# Side-chain replacements in a minibinder against phasin

The target was phasin from Alphaproteobacteria.

Target sequence: MSEAIDTSLSKSRSKAAAQPAAFEMPKFELPNFEIPKMEIPAAFREIAEKSVSQAKETYEKMKSAAEEATDVLEDTYAAASKGASDYGLKVIEAARANTNAAFDFATQLMTVKSLSEMVELSTAHTRKQFEALATQSKELAAIAQKVATDSAEPVKESFGKVFKKVA

Starting binder sequence: SPPPPPSPPERFFELLEEVEDEYEEVFELGGPIGPLARFNFAFEKIILIFVFLIKYPDDDDFIDFFSD

Predicted starting complex, target first:
């Protein structure tokens, strides 16, 4: 997608990304100097609050998934290695790193002098975050594979002992 | 020659769409990667909107776009 930016400009123009305004003030949002400034902060707040709420919901779901994975594996920890904890910790580390990168990005954006600079920094940040997500995916997959492998050995041994004991 | 570059609101909304398109490929991945990507997109979008409004508070084209 990003590699076709120049070619996709006409394609992008056929898409609308904006949401309808819920700025319920009876005033036109466009023409008056004072109204646009006041309405812009209110409109921004509403859009930002929805985006923050979505981010919070997503973060909570991710945290719950990591906690569940950790809890399940801790119940079998006597037969399993520390791999389950590494998986949960890596998810939390990824979330922390991505959050820190977002704050660094915000700091950089506050120094830009033009929209062109904003676009350049945003494009670089988005590419960097996509690469970070790819790296995080590879790391989590590797830990998951290692945990599965390491957990299978102790479980097989424990099952064999129990089965032999019963027989 | 081609028309001038898109106006600031048009270029800004193109940027938001490009950012969303980059993340969209991973939104549906299982495990924690999909949620991580959605978080990154939401946070980046909020930052971009916030900074754009601070830097370009008098952009009438931006206000018109939201009024639709």
């Amino acid at each position: 997608m990003s590699e076709a930016i120049d070619t996709s400009l006409s394609k992008s123009r056929s898409k609308a990304a904006a949401q309808p305004a819920a700025f319920e003030m009876p005033k036109f949002e466009l023409p008056n100097f004072e109204i646009p400034k006041m309405e812009i902060p209110a409109a921004f707040r509403e859009i930002a609050e929805k985006s923050v709420s979505q981010a919070k919901e997503t973060y909570e779901k991710m945290k719950s998934a990591a906690e569940e994975a950790t809890d399940v594996l801790e119940d079998t920890y006597a037969a399993a290695s520390k791999g389950a904890s590494d998986y949960g910790l890596k998810v939390i580390e990824a979330a922390r790193a991505n959050t820190n990168a977002a704050f660094d990005f915000a700091t950089q954006l506050m120094t830009v002098k033009s929209l062109s600079e904003m676009v350049e920094l945003s494009t670089a940040h988005t590419r960097k975050q996509f690469e970070a997500l790819a790296t995080q995916s590879k790391e989590l997959a590797a830990i998951a594979q290692k945990v599965a492998t390491d957990s299978a050995e102790p479980v097989k041994e424990s099952f064999g002992k129990v089965f032999k004991k019963v027989a | 020659s081609p028309p001038p570059p898109p106006s600031p609101p048009e270029r800004f909304f193109e940027l938001l769409e490009e950012v969303e398109d980059e993340y969209e490929e991973v939104f549906e991945l299982g495990g924690p990667i999909g949620p991580l990507a959605r978080f990154n997109f939401a946070f980046e979008k909020i930052i971009l909107i916030f900074v754009f409004l601070i830097k370009y508070p008098d952009d009438d084209d931006f206000i018109d776009f939201f009024s639709d």

All structures and effects described here were computed rather than measured, and they may not reflect real binding.

## The three binder helices

Round 1 combined Ile46Ser and Phe66Leu in the binder, and the predicted binding outlook was neutral. Neither position, in helix 2 and helix 3 respectively, kept steady contact with the target before or after. The starting design remained the incumbent, the best design so far.

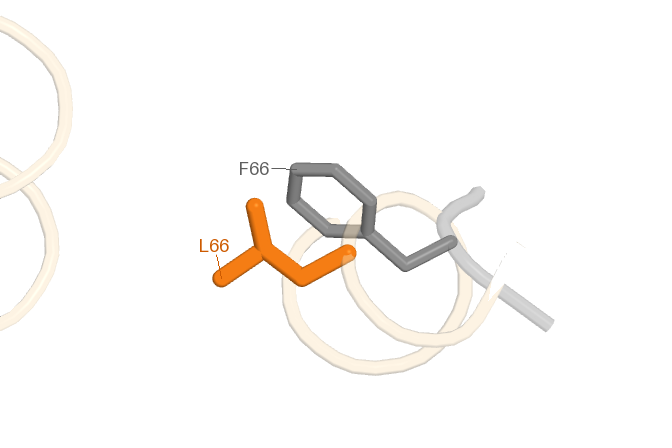
Phe66Leu, with the old binder overlaid on the new pose and no target residue near enough to draw; close-ups show old side chains in gray, new ones in orange and target residues in blue. These views use one predicted model apiece and draw its polar contacts as dashes; only those that persist from model to model count as bonds in the text.

For round 2, the model suggested that Glu14Arg with Ile49Met left affinity where it was. The charge reversal in helix 1 and the hydrophobic exchange in helix 2 both fell at positions without lasting target contacts.

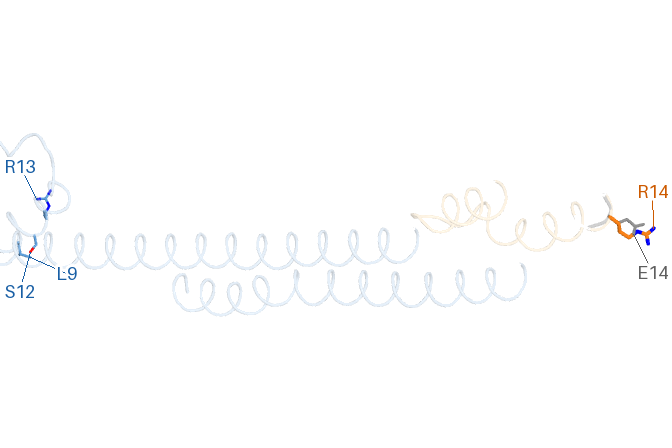
Glu14Arg with target Leu9, Ser12 and Arg13.

The round 3 variant, Pro8Leu with Glu44Thr, was expected to bind less tightly than the incumbent. Pro8 had only grazed target Leu115, whereas Glu44 in helix 2 had rested against target His125 and hydrogen-bonded to Thr126. The variant had no reliable pose. Threonine may have been too short to reach those polar partners, although its effect was not isolated.

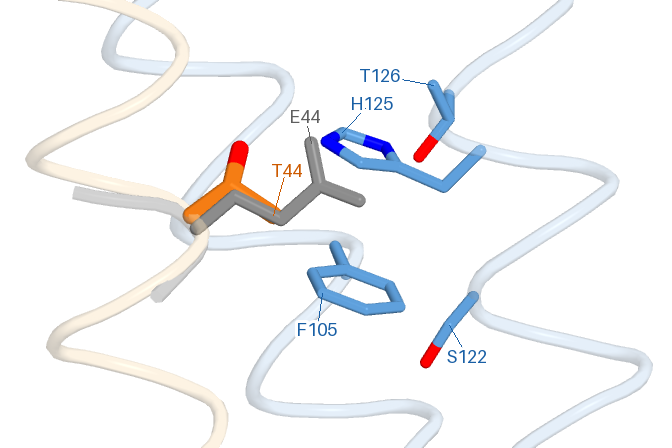
Glu44Thr with target Phe105, Ser122, His125 and Thr126.

With Leu53Ala engineered into the binder in round 4, the target was predicted to find it an unchanged partner. Neither side chain at this helix 2 position engaged the target consistently.

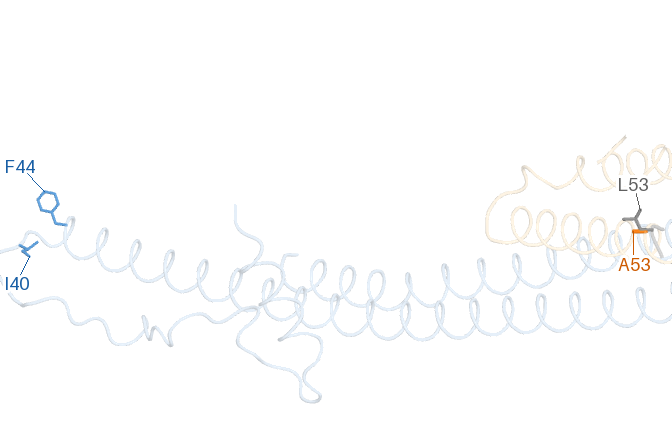
Leu53Ala with target Ile40 and Phe44.

Round 5 introduced Leu15Phe and Pro32Leu, and the modelled hold on the target was looser. Leu15 in helix 1 had lain against target Val119 and Ser122, and Pro32 in helix 2 against target Val91. The variant could not be placed with confidence. Either larger side chain might have crowded its site.

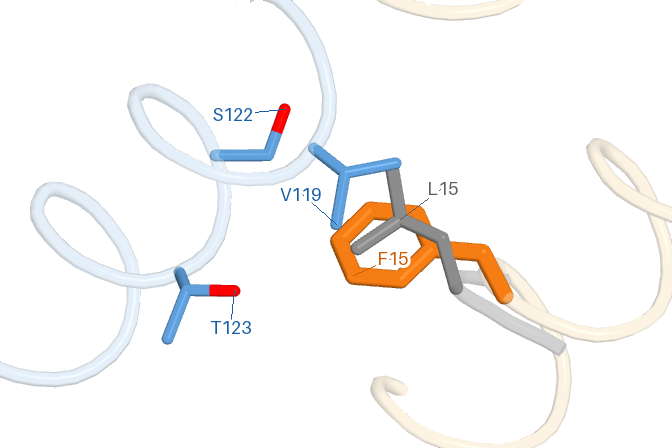
Leu15Phe with target Val119, Ser122 and Thr123.

In round 6, the computed outlook for Glu18Ala with Ala42Arg was neutral. Neither position, in helices 1 and 2, made persistent target contact. Binder Glu25 came to touch target Phe130 without evident benefit, and the pair was not kept.

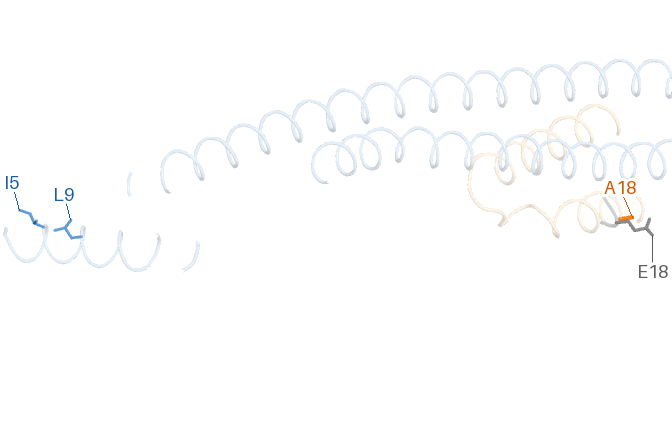
Glu18Ala with target Ile5 and Leu9.

For round 7, the model suggested that Glu17Pro, Phe65Tyr and Phe66Glu together left affinity far lower. None of the original residues had steadily touched the target, so lost contacts did not explain why no credible pose emerged. Proline within helix 1, or a charge replacing a hydrophobic residue in helix 3, may have disturbed the binder's fold.

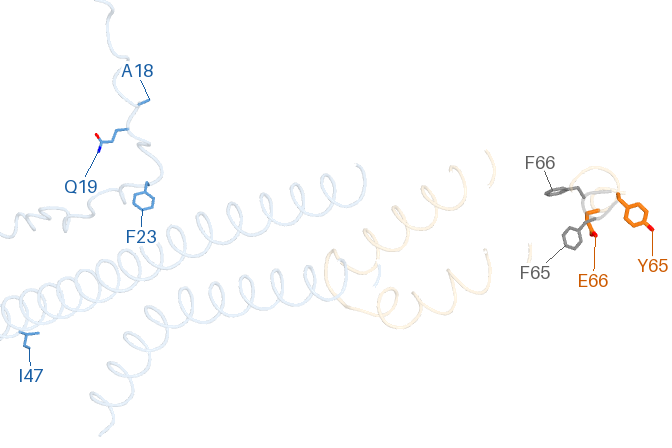
Phe66Glu and Phe65Tyr with target Ala18, Gln19, Phe23 and Ile47.

The round 8 variant, Pro35Ser with Phe66Tyr, was expected to bind about as tightly as the incumbent. Neither position formed a stable target contact. Position 66 had thus tolerated both leucine and tyrosine, and the starting design still stood.

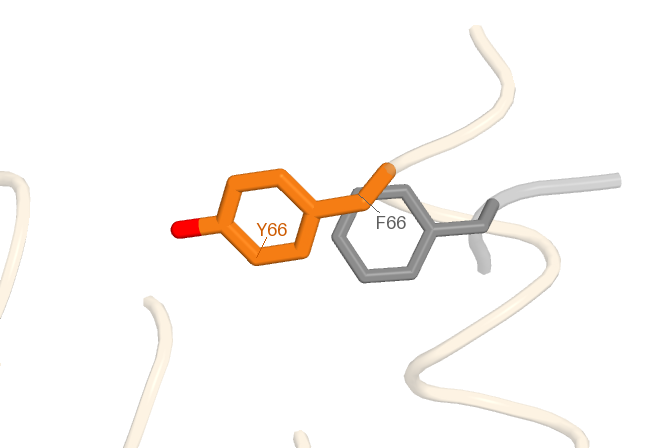
Phe66Tyr, with the old binder overlaid on the new pose and no target residue near enough to draw.

## The target surface from Thr126 to Ala134

With Val26Phe in round 9, the target was predicted to find the binder a far tighter partner. Valine at this helix 1 position had reached only target Phe130, while phenylalanine also covered Leu133 and Ala134. The ring probably buried a hydrophobic patch that valine had left partly open. Binder Tyr23, Glu25 and Ala37 also gained contacts with target Gln129, Phe130 and Leu133, respectively. This variant became the incumbent.

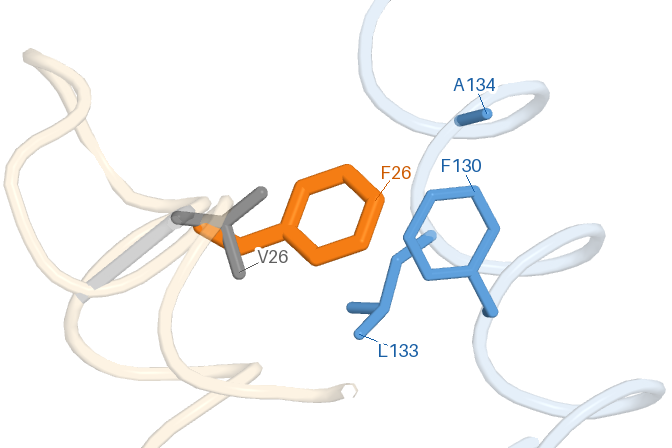
Val26Phe with target Phe130, Leu133 and Ala134.

Round 10 brought together Arg11Tyr, Tyr23Arg and Glu44Ile, and the modelled hold was much looser. Arg11 had contacted target Leu115 and hydrogen-bonded to Ser116, while Tyr23 had spanned target Thr126, Gln129 and Leu133. Glu44 had touched target Phe105 and His125 and bonded to Thr126. No dependable pose remained. Isoleucine could not supply that hydrogen bond, and arginine may have suited the leucine surface poorly, but the causes could not be separated.

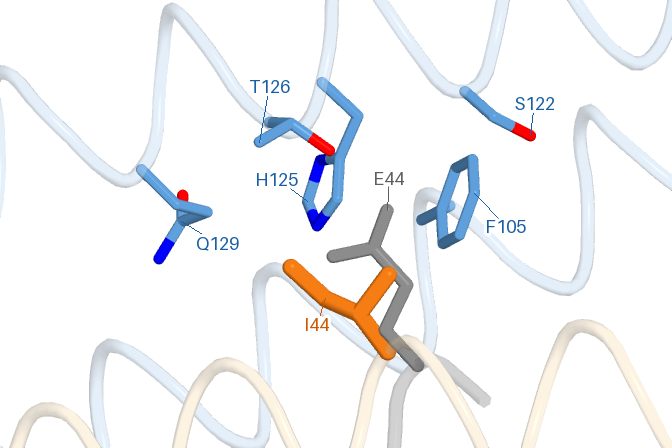
Glu44Ile with target Phe105, Ser122, His125, Thr126 and Gln129.

In round 11, the predicted outlook for Phe26Arg, Pro32Leu and Leu48Ala was strongly negative. Phe26 had covered the target's Phe130 patch, Pro32 had met target Tyr87, Val91 and Leu140, and Leu48 had sat against target Phe105 and Met118. The variant's placement was uncertain. Adding charge, adding bulk and removing bulk at these largely hydrophobic sites could each have contributed.

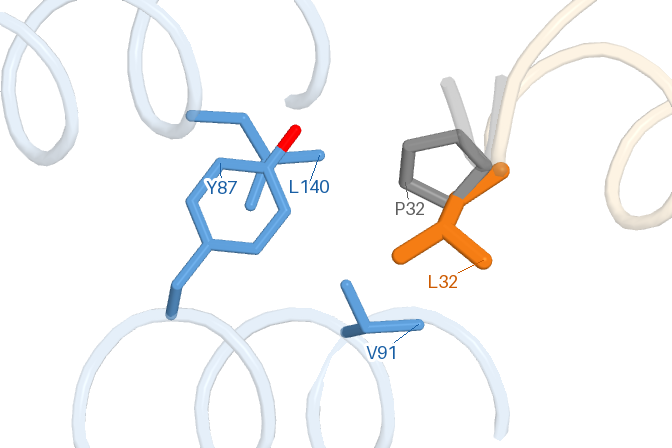
Pro32Leu with target Tyr87, Val91 and Leu140, the variant overlaid on the earlier design's pose.

## The two ends of helix 2

For round 12, the model suggested that Tyr56Glu left affinity essentially unchanged. Tyr56, in the loop after helix 2, had hydrogen-bonded to the backbone of target Leu115, whereas glutamate made no steady contact. That bond appeared dispensable, and the incumbent was retained.

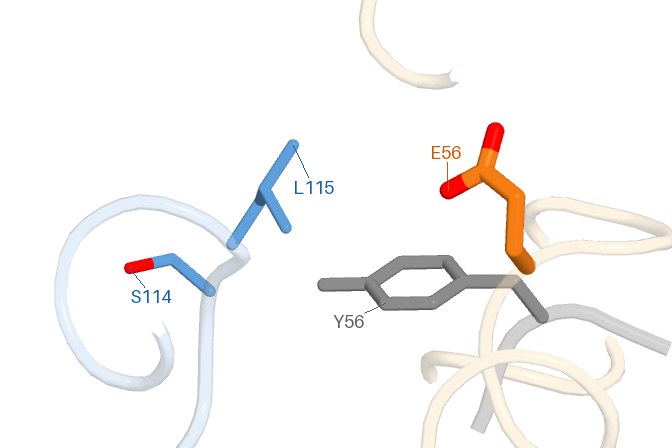
Tyr56Glu with target Ser114 and Leu115.

Taken alone, Val51Lys in round 13 was expected to bind far less tightly than the incumbent. Val51 had nestled against target Leu109 and Met118, and the variant yielded no trustworthy pose. Binder Lys55, one helical turn away, already bonded to the nearby target backbone. A second positive charge may have lacked a partner in these hydrophobic surroundings.

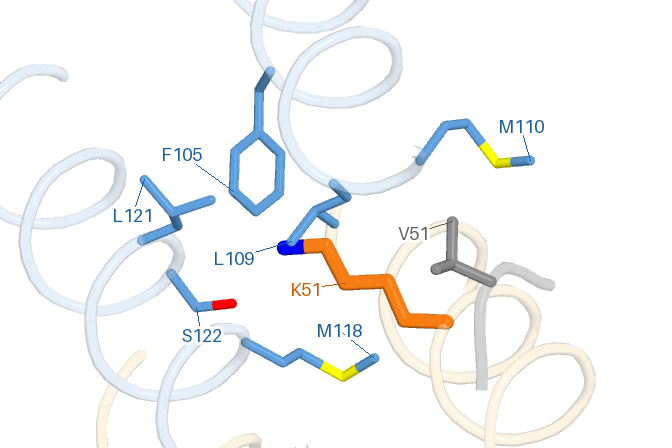
Val51Lys with target Phe105, Leu109, Met110, Met118, Leu121 and Ser122, the variant overlaid on the earlier design's pose.

With Glu22Met and Pro32Ala in round 14, the target was predicted to find the binder a tighter partner. Glu22 in helix 1 had touched target Thr126, and the uncharged methionine extended to Arg127 and Phe130. Ala32 kept target Tyr87 and Val91, gave up Leu140 and hydrogen-bonded through its backbone to Tyr87, plausibly using the amide hydrogen that proline lacks. Binder Ile33 shifted contact from target Leu140 to Leu133, and binder Asn40 gained a hydrogen bond to target Asn98. Both replacements were carried forward, with neither individually credited.

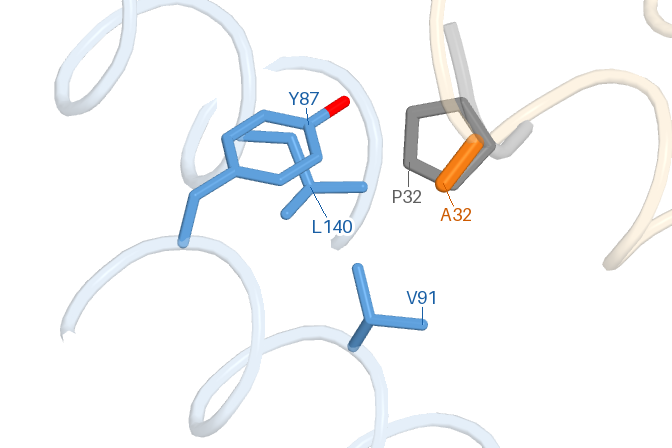
Pro32Ala with target Tyr87, Val91 and Leu140.

Round 15 combined Pro3Asn, Val51Lys and Lys55Met, and the modelled hold was tighter. Position 3, in a loop, stayed clear of the target. Previously, Val51 had lain against target Leu109, Met110 and Met118, and Lys55 had bonded to the backbone of target Met110 and Val112. Lys51 took over those bonds, added one to the Leu109 backbone and rested against Leu109, Val112 and Met118. Met55 touched target Ser114.

The contrast with round 13 suggested that this site accommodated one lysine but not two, although the binders also differed elsewhere. The variant became the incumbent despite losing the Tyr56 hydrogen bond and the contacts of binder Phe43 and Glu44 with target Thr99 and Phe105, respectively.

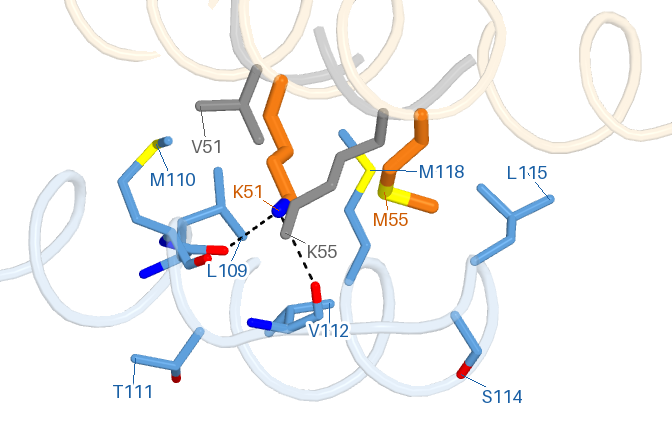
Val51Lys and Lys55Met with target Leu109, Met110, Thr111, Val112, Ser114, Leu115 and Met118.

In round 16, the computed outlook for Ala32Tyr was negative. Tyrosine preserved the backbone bond to target Tyr87 and the contacts with Tyr87 and Val91, so these did not explain the decline. Binder Ile33 moved back from target Leu133 to Leu140, hinting that the large ring had displaced this end of the helix. Ala32 was retained.

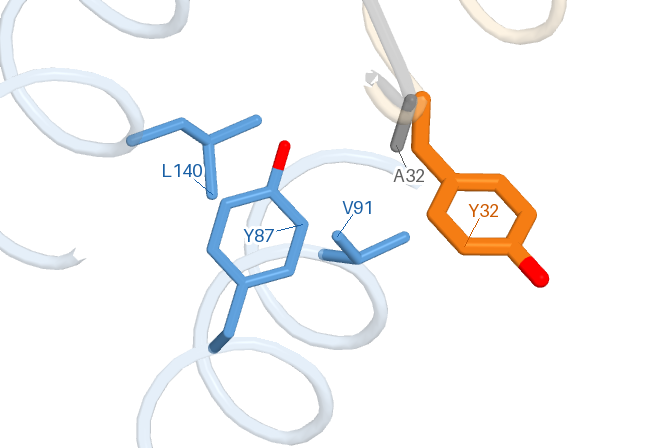
Ala32Tyr with target Tyr87, Val91 and Leu140.

## Helix 1 opposite target Ser122 and Thr126

For round 17, the model suggested that Val19Ile left affinity about where it was. Valine had brushed target Thr126, and isoleucine only skimmed Ser122 and Thr126. New contacts from binder Leu48 to target Ser122 and from binder Met55 to target Met118 brought no clear advantage.

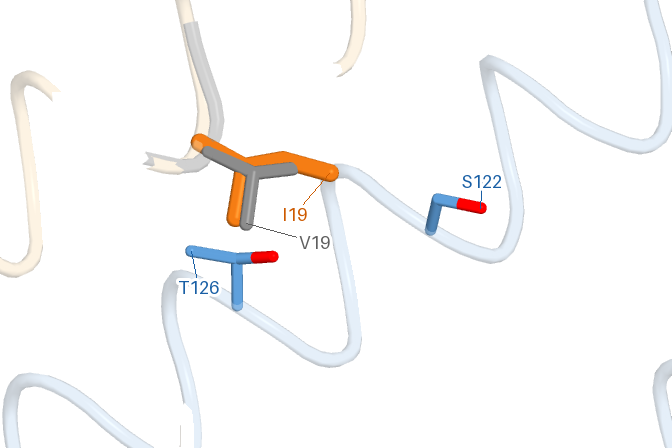
Val19Ile with target Ser122 and Thr126.

Taken alone, Met22Thr in round 18 was expected to bind about as tightly as the incumbent. The shorter threonine lost target Arg127 but kept Thr126 and Phe130, so methionine's extra reach seemed unnecessary. Met22 stayed in place.

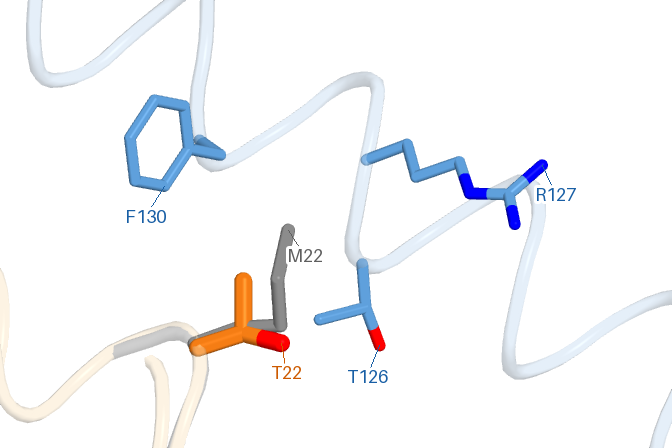
Met22Thr with target Thr126, Arg127 and Phe130.

With Val19Asn in round 19, the target was predicted to find the binder an unchanged partner. Where valine had made only glancing contact, asparagine lay against target Thr126 and hydrogen-bonded to it and to Ser122. Binder Leu48 also reached target Ser122. The new bonds may merely have repaid the cost of removing water from polar groups, and Val19 was retained.

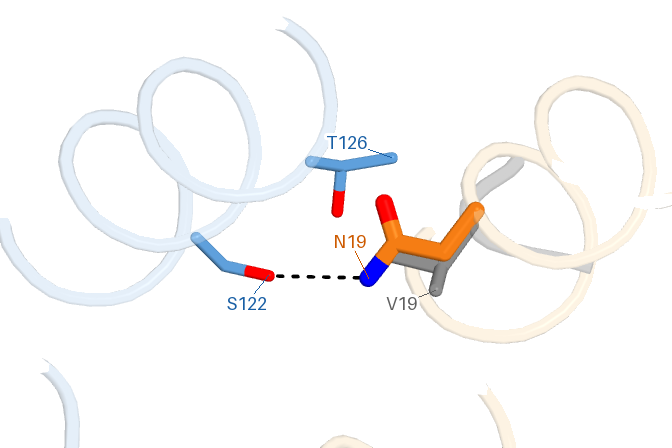
Val19Asn with target Ser122 and Thr126, the old binder overlaid on the new pose.

## The whole interface

The best design overall came from round 15 and carried Pro3Asn, Glu22Met, Val26Phe, Pro32Ala, Val51Lys and Lys55Met. Its interface was modelled with confidence, and it was predicted to bind far better than the starting design.

Final binder sequence: SPNPPPSPPERFFELLEEVEDMYEEFFELGGAIGPLARFNFAFEKIILIFKFLIMYPDDDDFIDFFSD

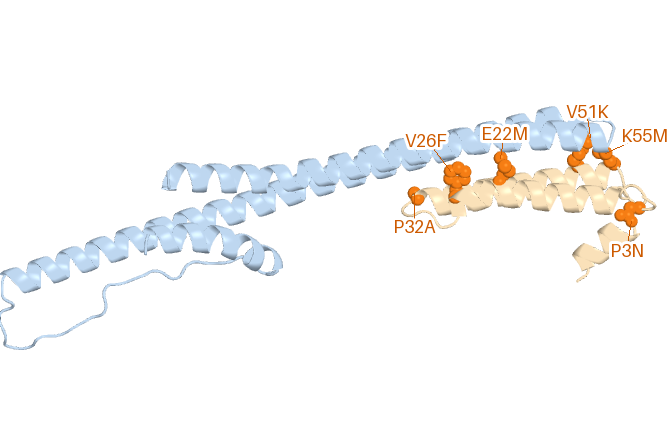
The final complex, with the target in pale blue, the binder in pale orange and side chains that differ from the start as orange spheres.

The predictions favored a mostly hydrophobic face across binder helices 1 and 2. The clearest single gain came from an aromatic ring at position 26, covering target Phe130, Leu133 and Ala134. Beside it, position 22 accepted uncharged methionine or threonine. Binder Phe12, Leu15, Tyr23, Ile33, Leu36, Phe43, Ile47, Leu48 and Phe52 supplied much of the remaining packing, although none was varied alone.

The favored polar groups had specific partners: binder Asn40 with target Asn98, binder Glu44 with target Thr126, and a single lysine with the target backbone from Leu109 to Val112. That lysine sat at position 51, accompanied by methionine at 55, in the best design. Position 32 favored a small residue, with alanine offering a backbone hydrogen bond to target Tyr87.

The predictions argued against bulk at position 32 and against lysines at both 51 and 55. More tentatively, because the replacements came in groups, they disfavored replacing Glu44, enlarging Leu15, shrinking Leu48, placing arginine at 23 or 26, and putting proline within helix 1 or charge at 66. Added contacts at position 19 and the loss of the Tyr56 hydrogen bond made little predicted difference.